Antibody variants against a RelE/ParE family toxin

The starting design is an antibody Fv modelled against a mostly helical surface of a type II toxin-antitoxin system RelE/ParE family toxin from Flavobacterium sp. All structures here are computed, and the effect of each mutation is predicted rather than measured.

Target (possibly one domain of the protein): MKATFRISAKAREDIDTIWRYTFENWSLNQANYYYRLLFQEINPIVSDVNCGKDIGFIKPGYRQFKVKSHLIIYRIAEDGIVEVIRVLHQMMDISNQI

Starting design: VH: EVQLQQSGAELVKPGASVKLSCTASGFTLTYDWMHWVKQRPEQGLEWIGRIDPKNGKTKYDPKFQGKATITADTSSNTAYLQLSSLTSEDTAVYYCARGVFMSYWGQGTTLTVSS VL: DIVLTQSQKFMSTSVGDRVSVTCKASQNTEVPTAWYQQKPGQSPKALIYSMLFRNSGVPDRFTGSGSGTDFTLTISNVQSEDLAEYFCQQFGHNSTTFGGGTKLEIK

Computed backbone of the complex, before any changes:
Amino acid sequence: MKATFRISAKAREDIDTIWRYTFENWSLNQANYYYRLLFQEINPIVSDVNCGKDIGFIKPGYRQFKVKSHLIIYRIAEDGIVEVIRVLHQMMDISNQI
Amino acid sequence: EVQLQQSGAELVKPGASVKLSCTASGFTLTYDWMHWVKQRPEQGLEWIGRIDPKNGKTKYDPKFQGKATITADTSSNTAYLQLSSLTSEDTAVYYCARGVFMSYWGQGTTLTVSS
Amino acid sequence: DIVLTQSQKFMSTSVGDRVSVTCKASQNTEVPTAWYQQKPGQSPKALIYSMLFRNSGVPDRFTGSGSGTDFTLTISNVQSEDLAEYFCQQFGHNSTTFGGGTKLEIK
Repeated sequence: MKATFRISAKAREDIDTIWRYTFENWSLNQANYYYRLLFQEINPIVSDVNCGKDIGFIKPGYRQFKVKSHLIIYRIAEDGIVEVIRVLHQMMDISNQI
Repeated sequence: EVQLQQSGAELVKPGASVKLSCTASGFTLTYDWMHWVKQRPEQGLEWIGRIDPKNGKTKYDPKFQGKATITADTSSNTAYLQLSSLTSEDTAVYYCARGVFMSYWGQGTTLTVSS
Repeated sequence: DIVLTQSQKFMSTSVGDRVSVTCKASQNTEVPTAWYQQKPGQSPKALIYSMLFRNSGVPDRFTGSGSGTDFTLTISNVQSEDLAEYFCQQFGHNSTTFGGGTKLEIK
């Protein structure tokens, strides 16, 4: 099975919320840049699914990958596809969010 | 799942006002922007404006300032589009769409302005 | 005040073909471009957001590309269900702009 990725509905909402926050507090250009960066940083995860930090002590099979001030929370599904579960600010308590 | 349910078709007379509704289910309205889009045959899609339901702030395309008023009622999870001083140019299908990138669309409401 | 031009109003193709729908912006603003599909009698459906990324449930035969002021939606291995009108869009600071649309007919 070819390695690709899926983004959960909740993760999509997280990313859109980050864009809106960045737009309101910084600029349109910064919001677009950060949005593209978040999606671009999924590519390393797909290329090497173990590149993120193992957070199985919180939830078995889950990993986190840092992008600037945010964490991409992901797992590898049974079909071999990377599932992006959440995109959380690094200051958040991950256990309450997953 | 996210769903947007729009109010039914409207037949109104020139000069009147109309208020169209868009009710969200499967998400809380305040988590993202709500947009309104007009579609006439041959004219394609025209963005009317958006509202941030969290704080009520709106933005309108200049062509619709004075014509359109967008509001939201967070208690009913509903966004509204009010159109005033209706003319035949307002005859169209009106869509609501949710999200910064308009990922979810309602089914559309047909407005016919006819004497 | 960006104007998006889809110069081809109508296109005709066959099942299995590769077709490209083009969109030209009046200025290069580095604003992300999105693509929407509207089948007859239906509301628009988001296909591509931020130029490159497919929405959930969109087949991988739909791809977006482009740079500067020139943007393209490519449909490979066209299927009969791809009969629709296709719109490009850019998200502006003060407003949002749609292209005029391209109707794709399938033989």

H: and L: mark the antibody's heavy and light chains, each numbered sequentially, and residues without a prefix belong to the target. At the start, H:W33 lies against W19, R20 and F23, H:D52 forms a salt bridge with R20, and CDR-H3 meets W19 and Y35. The light chain covers R12, N32, Y35 and F39. Each design is made from, and compared with, the current lead, initially this one.

What does H:Y31S + L:T29D + L:P32V do? All three lie in the first CDRs. H:Y31 makes a backbone hydrogen bond to R20, L:T29 has no consistent contact, and L:P32 rests on N32.

Result: Predicted binding is essentially unchanged, and the starting design remains the lead. The variant's placement is uncertain, so its contacts cannot be interpreted.

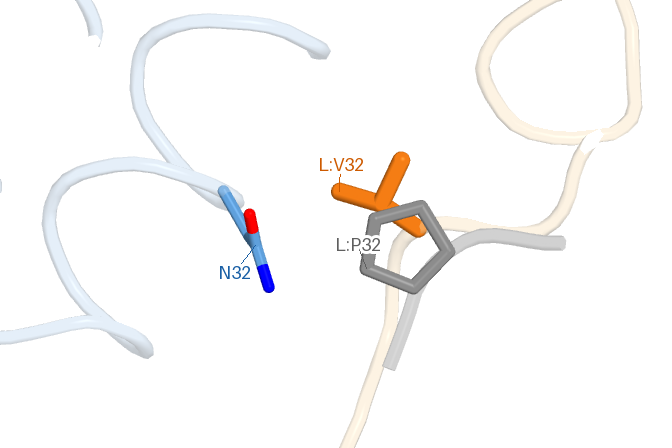
L:P32V beside N32, with the old side chain in gray, the new one in orange and target residues in blue. Here and below, any dashes link polar atoms that lie close in one sampled model; the text follows the consensus of the predictions, so the two can differ.

How does H:T30E + H:W33H + L:P32H + L:M51D compare? In CDR-H1, H:T30 grazes R20 and H:W33 spans W19, R20 and F23. L:P32 meets N32, while L:M51 in CDR-L2 brushes R36.

Result: Computed binding goes down, and the mutations are dropped. No reliable pose emerges. Histidine offers much less nonpolar surface than tryptophan, which may matter, but any of the four could be responsible.

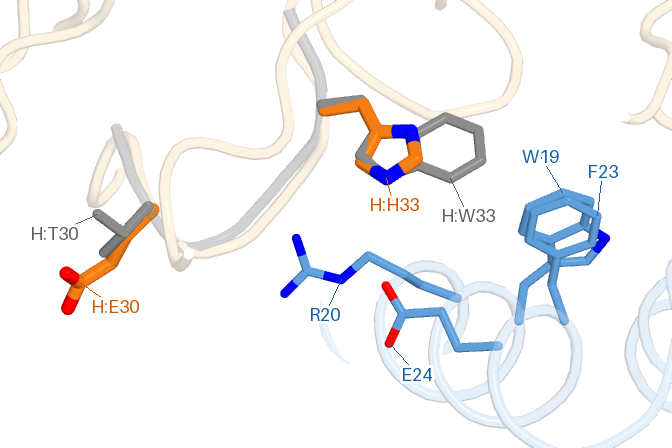
H:W33H and H:T30E with W19, R20, F23 and E24.

What follows from H:N55K + H:V100P + L:N55Y? H:N55 in CDR-H2 has no regular partner, H:V100 in CDR-H3 leans on W19, and L:N55 in CDR-L2 hydrogen-bonds to R12.

Result: Predicted binding is improved, and this becomes the lead. H:P100 contacts both D16 and W19, L:Y55 keeps the hydrogen bond while also lying against R12, and H:K55 just reaches E24. H:W33 gains a hydrogen bond to E24, although H:D52 loses its salt bridge. Added packing and a stiffer CDR-H3 are plausible causes.

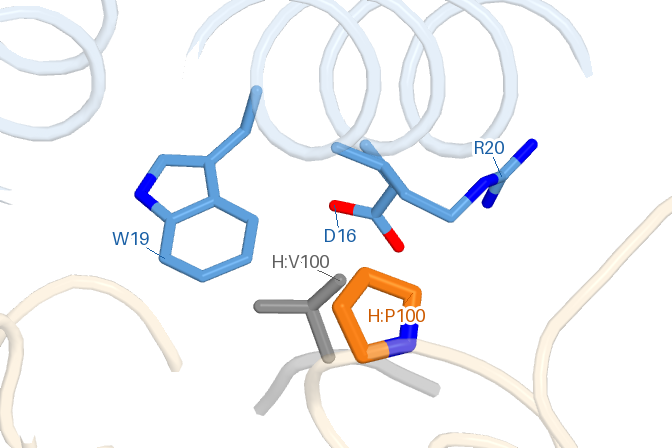
H:V100P with D16, W19 and R20.

What about L:Y49R alone? This framework tyrosine, just before CDR-L2, sits against R12 and F39 in the current lead.

Result: The mutation is computed to be favorable and is kept. L:R49 forms a salt bridge with D16 and a hydrogen bond to Y35, despite the like charge of nearby R12. L:L52 now settles on Y35 and F39, and L:F53 on R12. The benefit may come from the new polar bonds, or from removing a bulky ring so that CDR-L2 fits better.

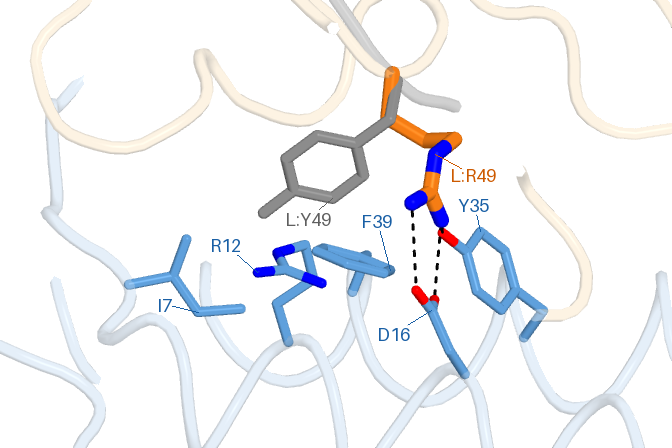
L:Y49R among I7, R12, D16, Y35 and F39.

How does H:R50W + H:Y104W + L:F53Y fare? H:R50 in CDR-H2 skims F23, H:Y104 in CDR-H3 hydrogen-bonds to R12 and E13, and L:F53 in CDR-L2 contacts I7, R12 and F39.

Result: This design is predicted to bind far more weakly and is set aside. H:W50 finds no lasting partner, H:W104 lies on R12 without the tyrosine's hydrogen bonds, and L:Y53 leaves R12. H:S103 also loses its hydrogen bond to R12, so disruption around that arginine is a likely contributor.

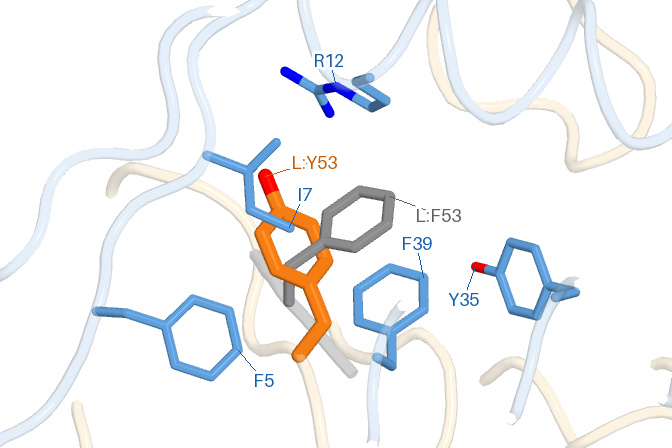
L:F53Y with F5, I7, R12, Y35 and F39.

What happens with H:K54R + L:E30N + L:L52S + L:Y55S? H:K54 in CDR-H2 has no stable contact. L:E30 in CDR-L1 engages R36 through packing, a backbone hydrogen bond and a salt bridge. L:L52 covers Y35 and F39, and L:Y55 lies along R12.

Result: Predicted binding is reduced, so the lead stands. H:R54 pairs with E24 but approaches positive R20, and L:N30 still hydrogen-bonds to R36. Neither serine keeps a consistent contact, suggesting that they are too small to replace the CDR-L2 packing.

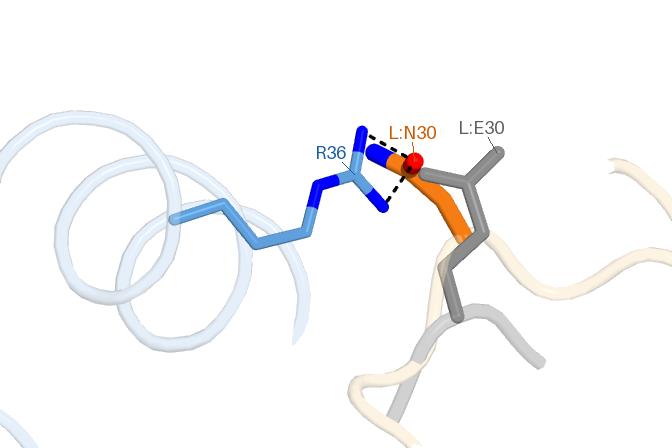
L:E30N beside R36.

What is the effect of L:P32V + L:F91V + L:H93D? L:P32 now lies at the edge of Y35. In CDR-L3, L:F91 meets W19 and L:H93 meets F23.

Result: Computed binding goes up, and all three mutations are carried forward. L:V32 packs against N32 and Y35, L:V91 retains W19, and L:D93 contacts L28. The backbone of L:V31 gains a hydrogen bond to R36. CDR-L1 may fit this helix more closely, but L:P32V was also in an earlier combination with no net effect and cannot take the credit alone.

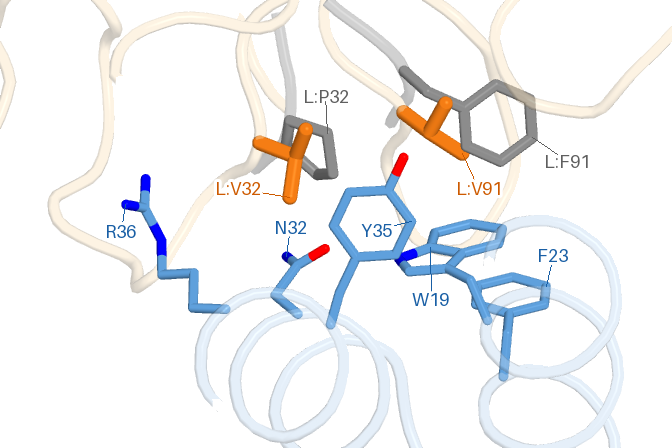
L:P32V and L:F91V with W19, F23, N32, Y35 and R36.

What does L:E30N do by itself? In the current lead, this glutamate makes a backbone hydrogen bond to N32.

Result: Predicted binding is about the same, and the glutamate stays. L:N30 preserves the backbone bond and adds a hydrogen bond to R36, while L:V32 loses contact with N32. A negative charge seems dispensable here, which points toward the other mutations in the earlier design containing L:E30N.

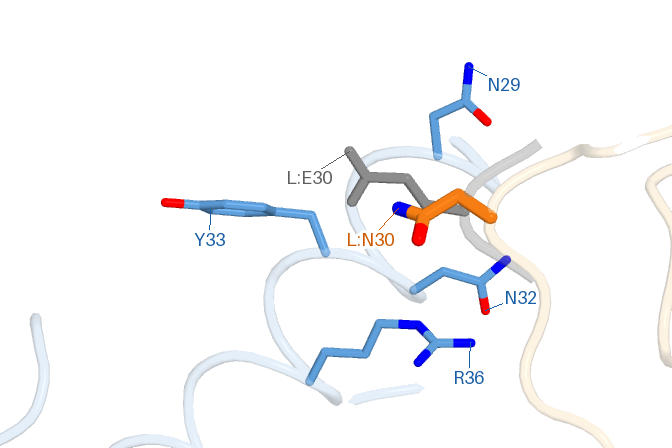
L:E30N with N29, N32, Y33 and R36.

Where does H:W33H + H:Y104N + L:R49Q + L:L52F leave the design? H:W33 spans W19, R20, F23 and E24, hydrogen-bonding to the last. H:Y104 bonds to R12 and E13, L:R49 to D16 and Y35, and L:L52 rests on Y35 and F39.

Result: The combination is computed to be strongly unfavorable and is discarded. It has no dependable pose, and four interface positions change together, so the cause is unresolved. Both designs containing H:W33H lose predicted binding, which casts suspicion on it.

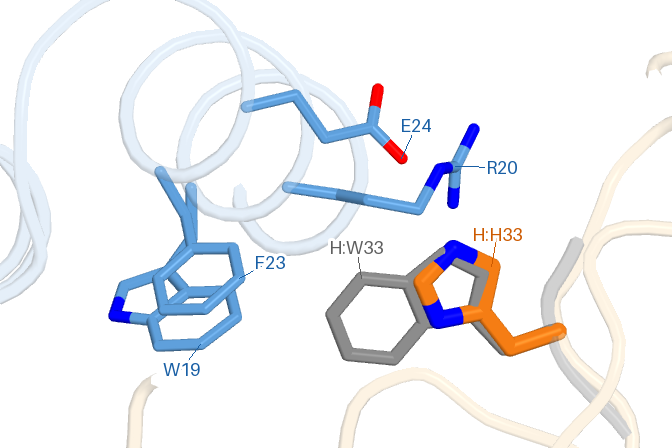
H:W33H with W19, R20, F23 and E24, the variant overlaid on the earlier design's pose.

How does H:P100I + H:S103N + L:T29A turn out? In CDR-H3, H:P100 sits against D16 and W19, and H:S103 hydrogen-bonds to R12. L:T29 only brushes N29.

Result: Computed binding falls sharply, and the lead is retained. The placement is too uncertain to supply an explanation, though larger side chains and the loss of proline's rigidity could unsettle CDR-H3.

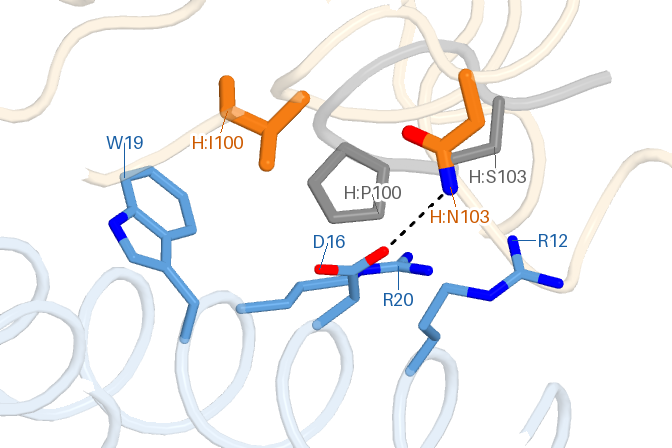
H:P100I and H:S103N with R12, D16, W19 and R20.

What comes of H:D32L + L:T29E + L:R49L + L:G92A? H:D32 in CDR-H1 now forms a salt bridge with R20, and L:R49 bonds to D16 and Y35 close to R12. L:T29 grazes N29, and L:G92 in CDR-L3 grazes F23 and L28.

Result: The design is predicted to bind more tightly and takes over as lead. H:L32 packs against D16 and T17, and L:L49 against Y35 and F39, while L:E29 and L:A92 remain peripheral. Both replaced salt bridges are gone, but H:D52 pairs with R20 and L:E30 with R36. The leucines may help by burying surface and removing charges that sat near like-charged D16 and R12. Position L:49 evidently does not require a salt bridge.

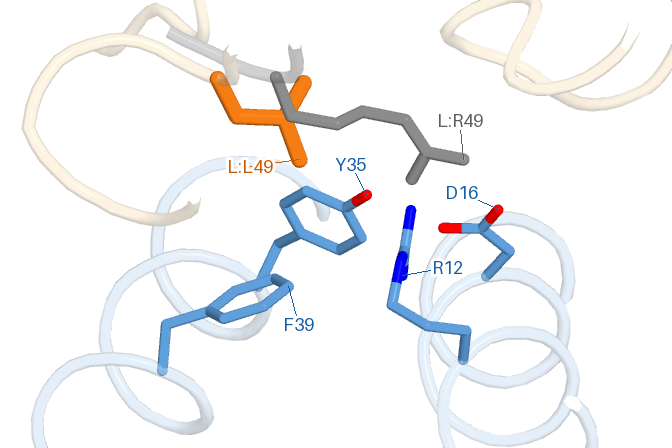
L:R49L with R12, D16, Y35 and F39.

What does H:L32I + L:F53Y + L:R54D bring? H:L32 contacts D16 and T17, L:F53 nestles among F5, I7, R12 and F39, and L:R54 in CDR-L2 lies at the fringe of K2.

Result: Predicted binding is greatly reduced, and none of these is kept, even though L:D54 gains a salt bridge with K2. H:I32 trades T17 for E13. As in the other L:F53Y design, the ring leaves R12 and H:S103 loses its bond there. The added hydroxyl may suit this largely nonpolar patch poorly, although it is never tested alone.

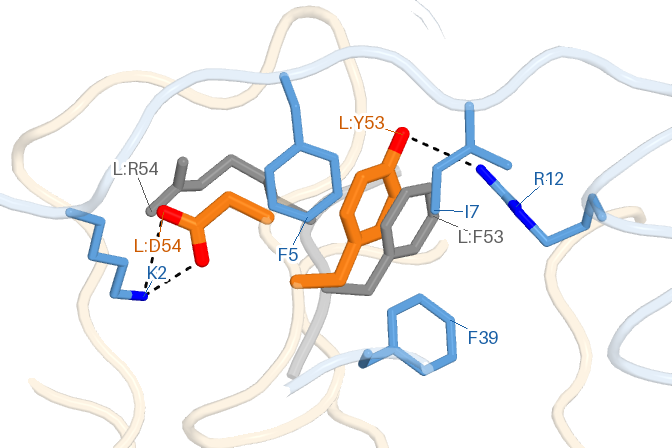
L:F53Y and L:R54D with K2, F5, I7, R12 and F39.

How does H:D52Q + L:L52G + L:D93T compare? H:D52 in CDR-H2 pairs with R20 while lying near negative E24. L:L52 now rests on R36 and F39, and L:D93 on L28.

Result: Computed binding drops steeply, leaving the lead in place. H:Q52 and L:T93 make only glancing contacts, and L:G52 makes no consistent ones. The salt bridges from H:K55 to E24 and H:R98 to E13 also disappear. Lost charge pairing and lost leucine packing probably outweigh any relief of repulsion at E24.

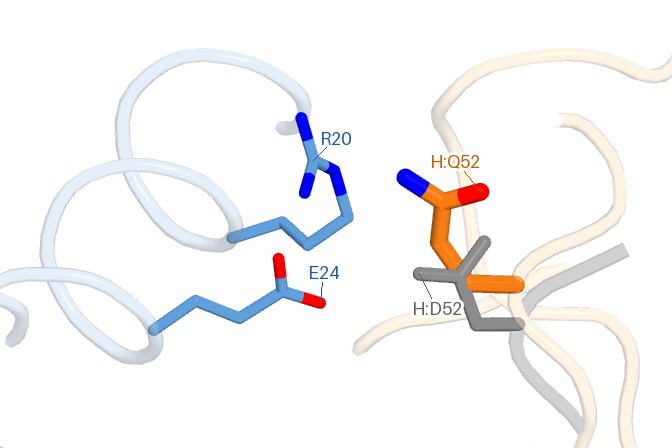
H:D52Q with R20 and E24.

What does the single mutation H:F101Y do? This CDR-H3 phenylalanine lies against the aromatic rings of W19 and Y35.

Result: It is computed to be unfavorable and is not adopted. The antibody shifts on the target, and H:Y101 contacts N32, Y35 and R36, hydrogen-bonding to R36 but leaving W19. H:W33 comes away from R20 and F23. The original site probably accommodates a hydroxyl poorly, and the new bond does not make up for the displaced packing.

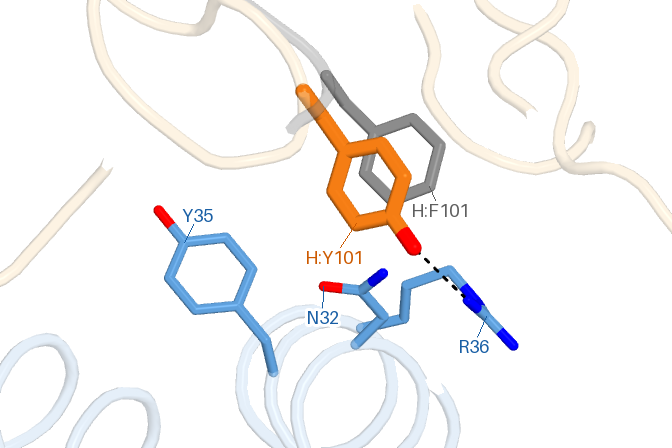
H:F101Y with N32, Y35 and R36, the old binder overlaid on the new pose.

What is the outcome of H:L32S + H:F101M + H:S103N + L:D93E? H:L32 sits on D16 and T17, H:F101 on W19 and Y35, and L:D93 on L28, while H:S103 bonds to R12.

Result: The design is predicted to bind much more weakly and is dropped. The pose moves again. H:S32 keeps only marginal contacts, H:M101 leaves W19 for N32 and Y35, and H:N103 bonds to Y35 instead of R12. L:E93 stays on L28. Losing several heavy-chain anchors together is the likely cause.

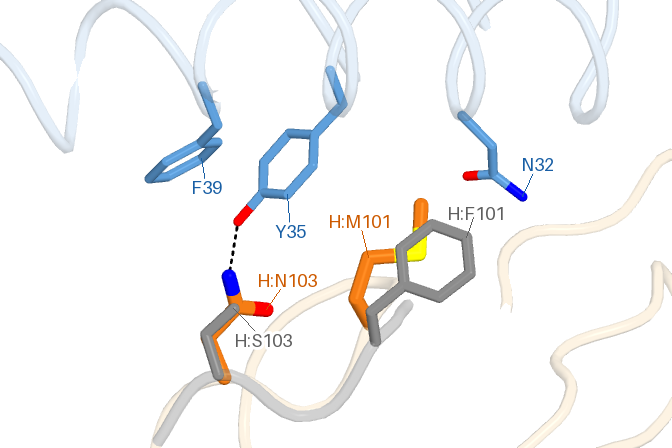
H:F101M and H:S103N with N32, Y35 and F39, the old binder overlaid on the new pose.

The best design overall carries H:D32L + H:N55K + H:V100P + L:T29E + L:P32V + L:Y49L + L:N55Y + L:F91V + L:G92A + L:H93D. Its predicted binding is far better than the starting design's, and its interface is modelled with confidence.

Final design: VH: EVQLQQSGAELVKPGASVKLSCTASGFTLTYLWMHWVKQRPEQGLEWIGRIDPKKGKTKYDPKFQGKATITADTSSNTAYLQLSSLTSEDTAVYYCARGPFMSYWGQGTTLTVSS VL: DIVLTQSQKFMSTSVGDRVSVTCKASQNEEVVTAWYQQKPGQSPKALILSMLFRYSGVPDRFTGSGSGTDFTLTISNVQSEDLAEYFCQQVADNSTTFGGGTKLEIK

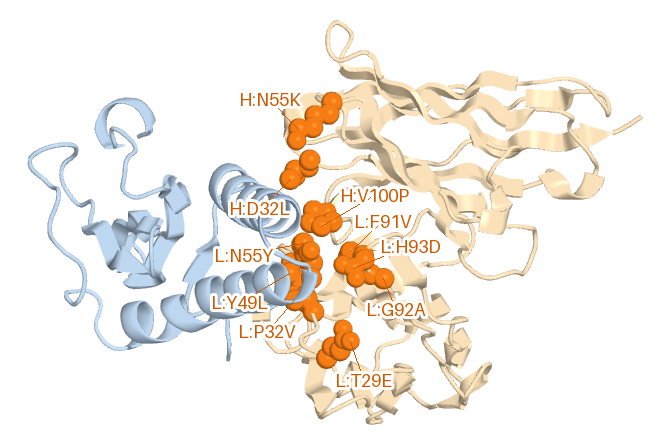
The whole final complex, with the target in pale blue, the binder in pale orange and side chains that differ from the start as orange spheres.

The predictions favor nonpolar cover over the target's aromatic residues. H:F101 against W19 and Y35 has direct support from a single mutation. Mostly combined mutations also support tryptophan at H:33 over W19, R20 and F23, proline at H:100 and leucine at H:32 beside D16, and valines at L:32 and L:91. Around F39, they favor leucines at L:49 and L:52 and phenylalanine at L:53.

Polar partners complete the modelled interface: H:S103 and L:Y55 hydrogen-bond to R12, while H:D52, H:K55 and H:R98 complement R20, E24 and E13. L:30 can be glutamate or asparagine. The predictions argue against tyrosine at H:101 and, less certainly, against tyrosine at L:53, shrinking H:33 or L:52, and enlarging H:103. They also discourage giving up established packing or the hold on R12 for one new polar bond.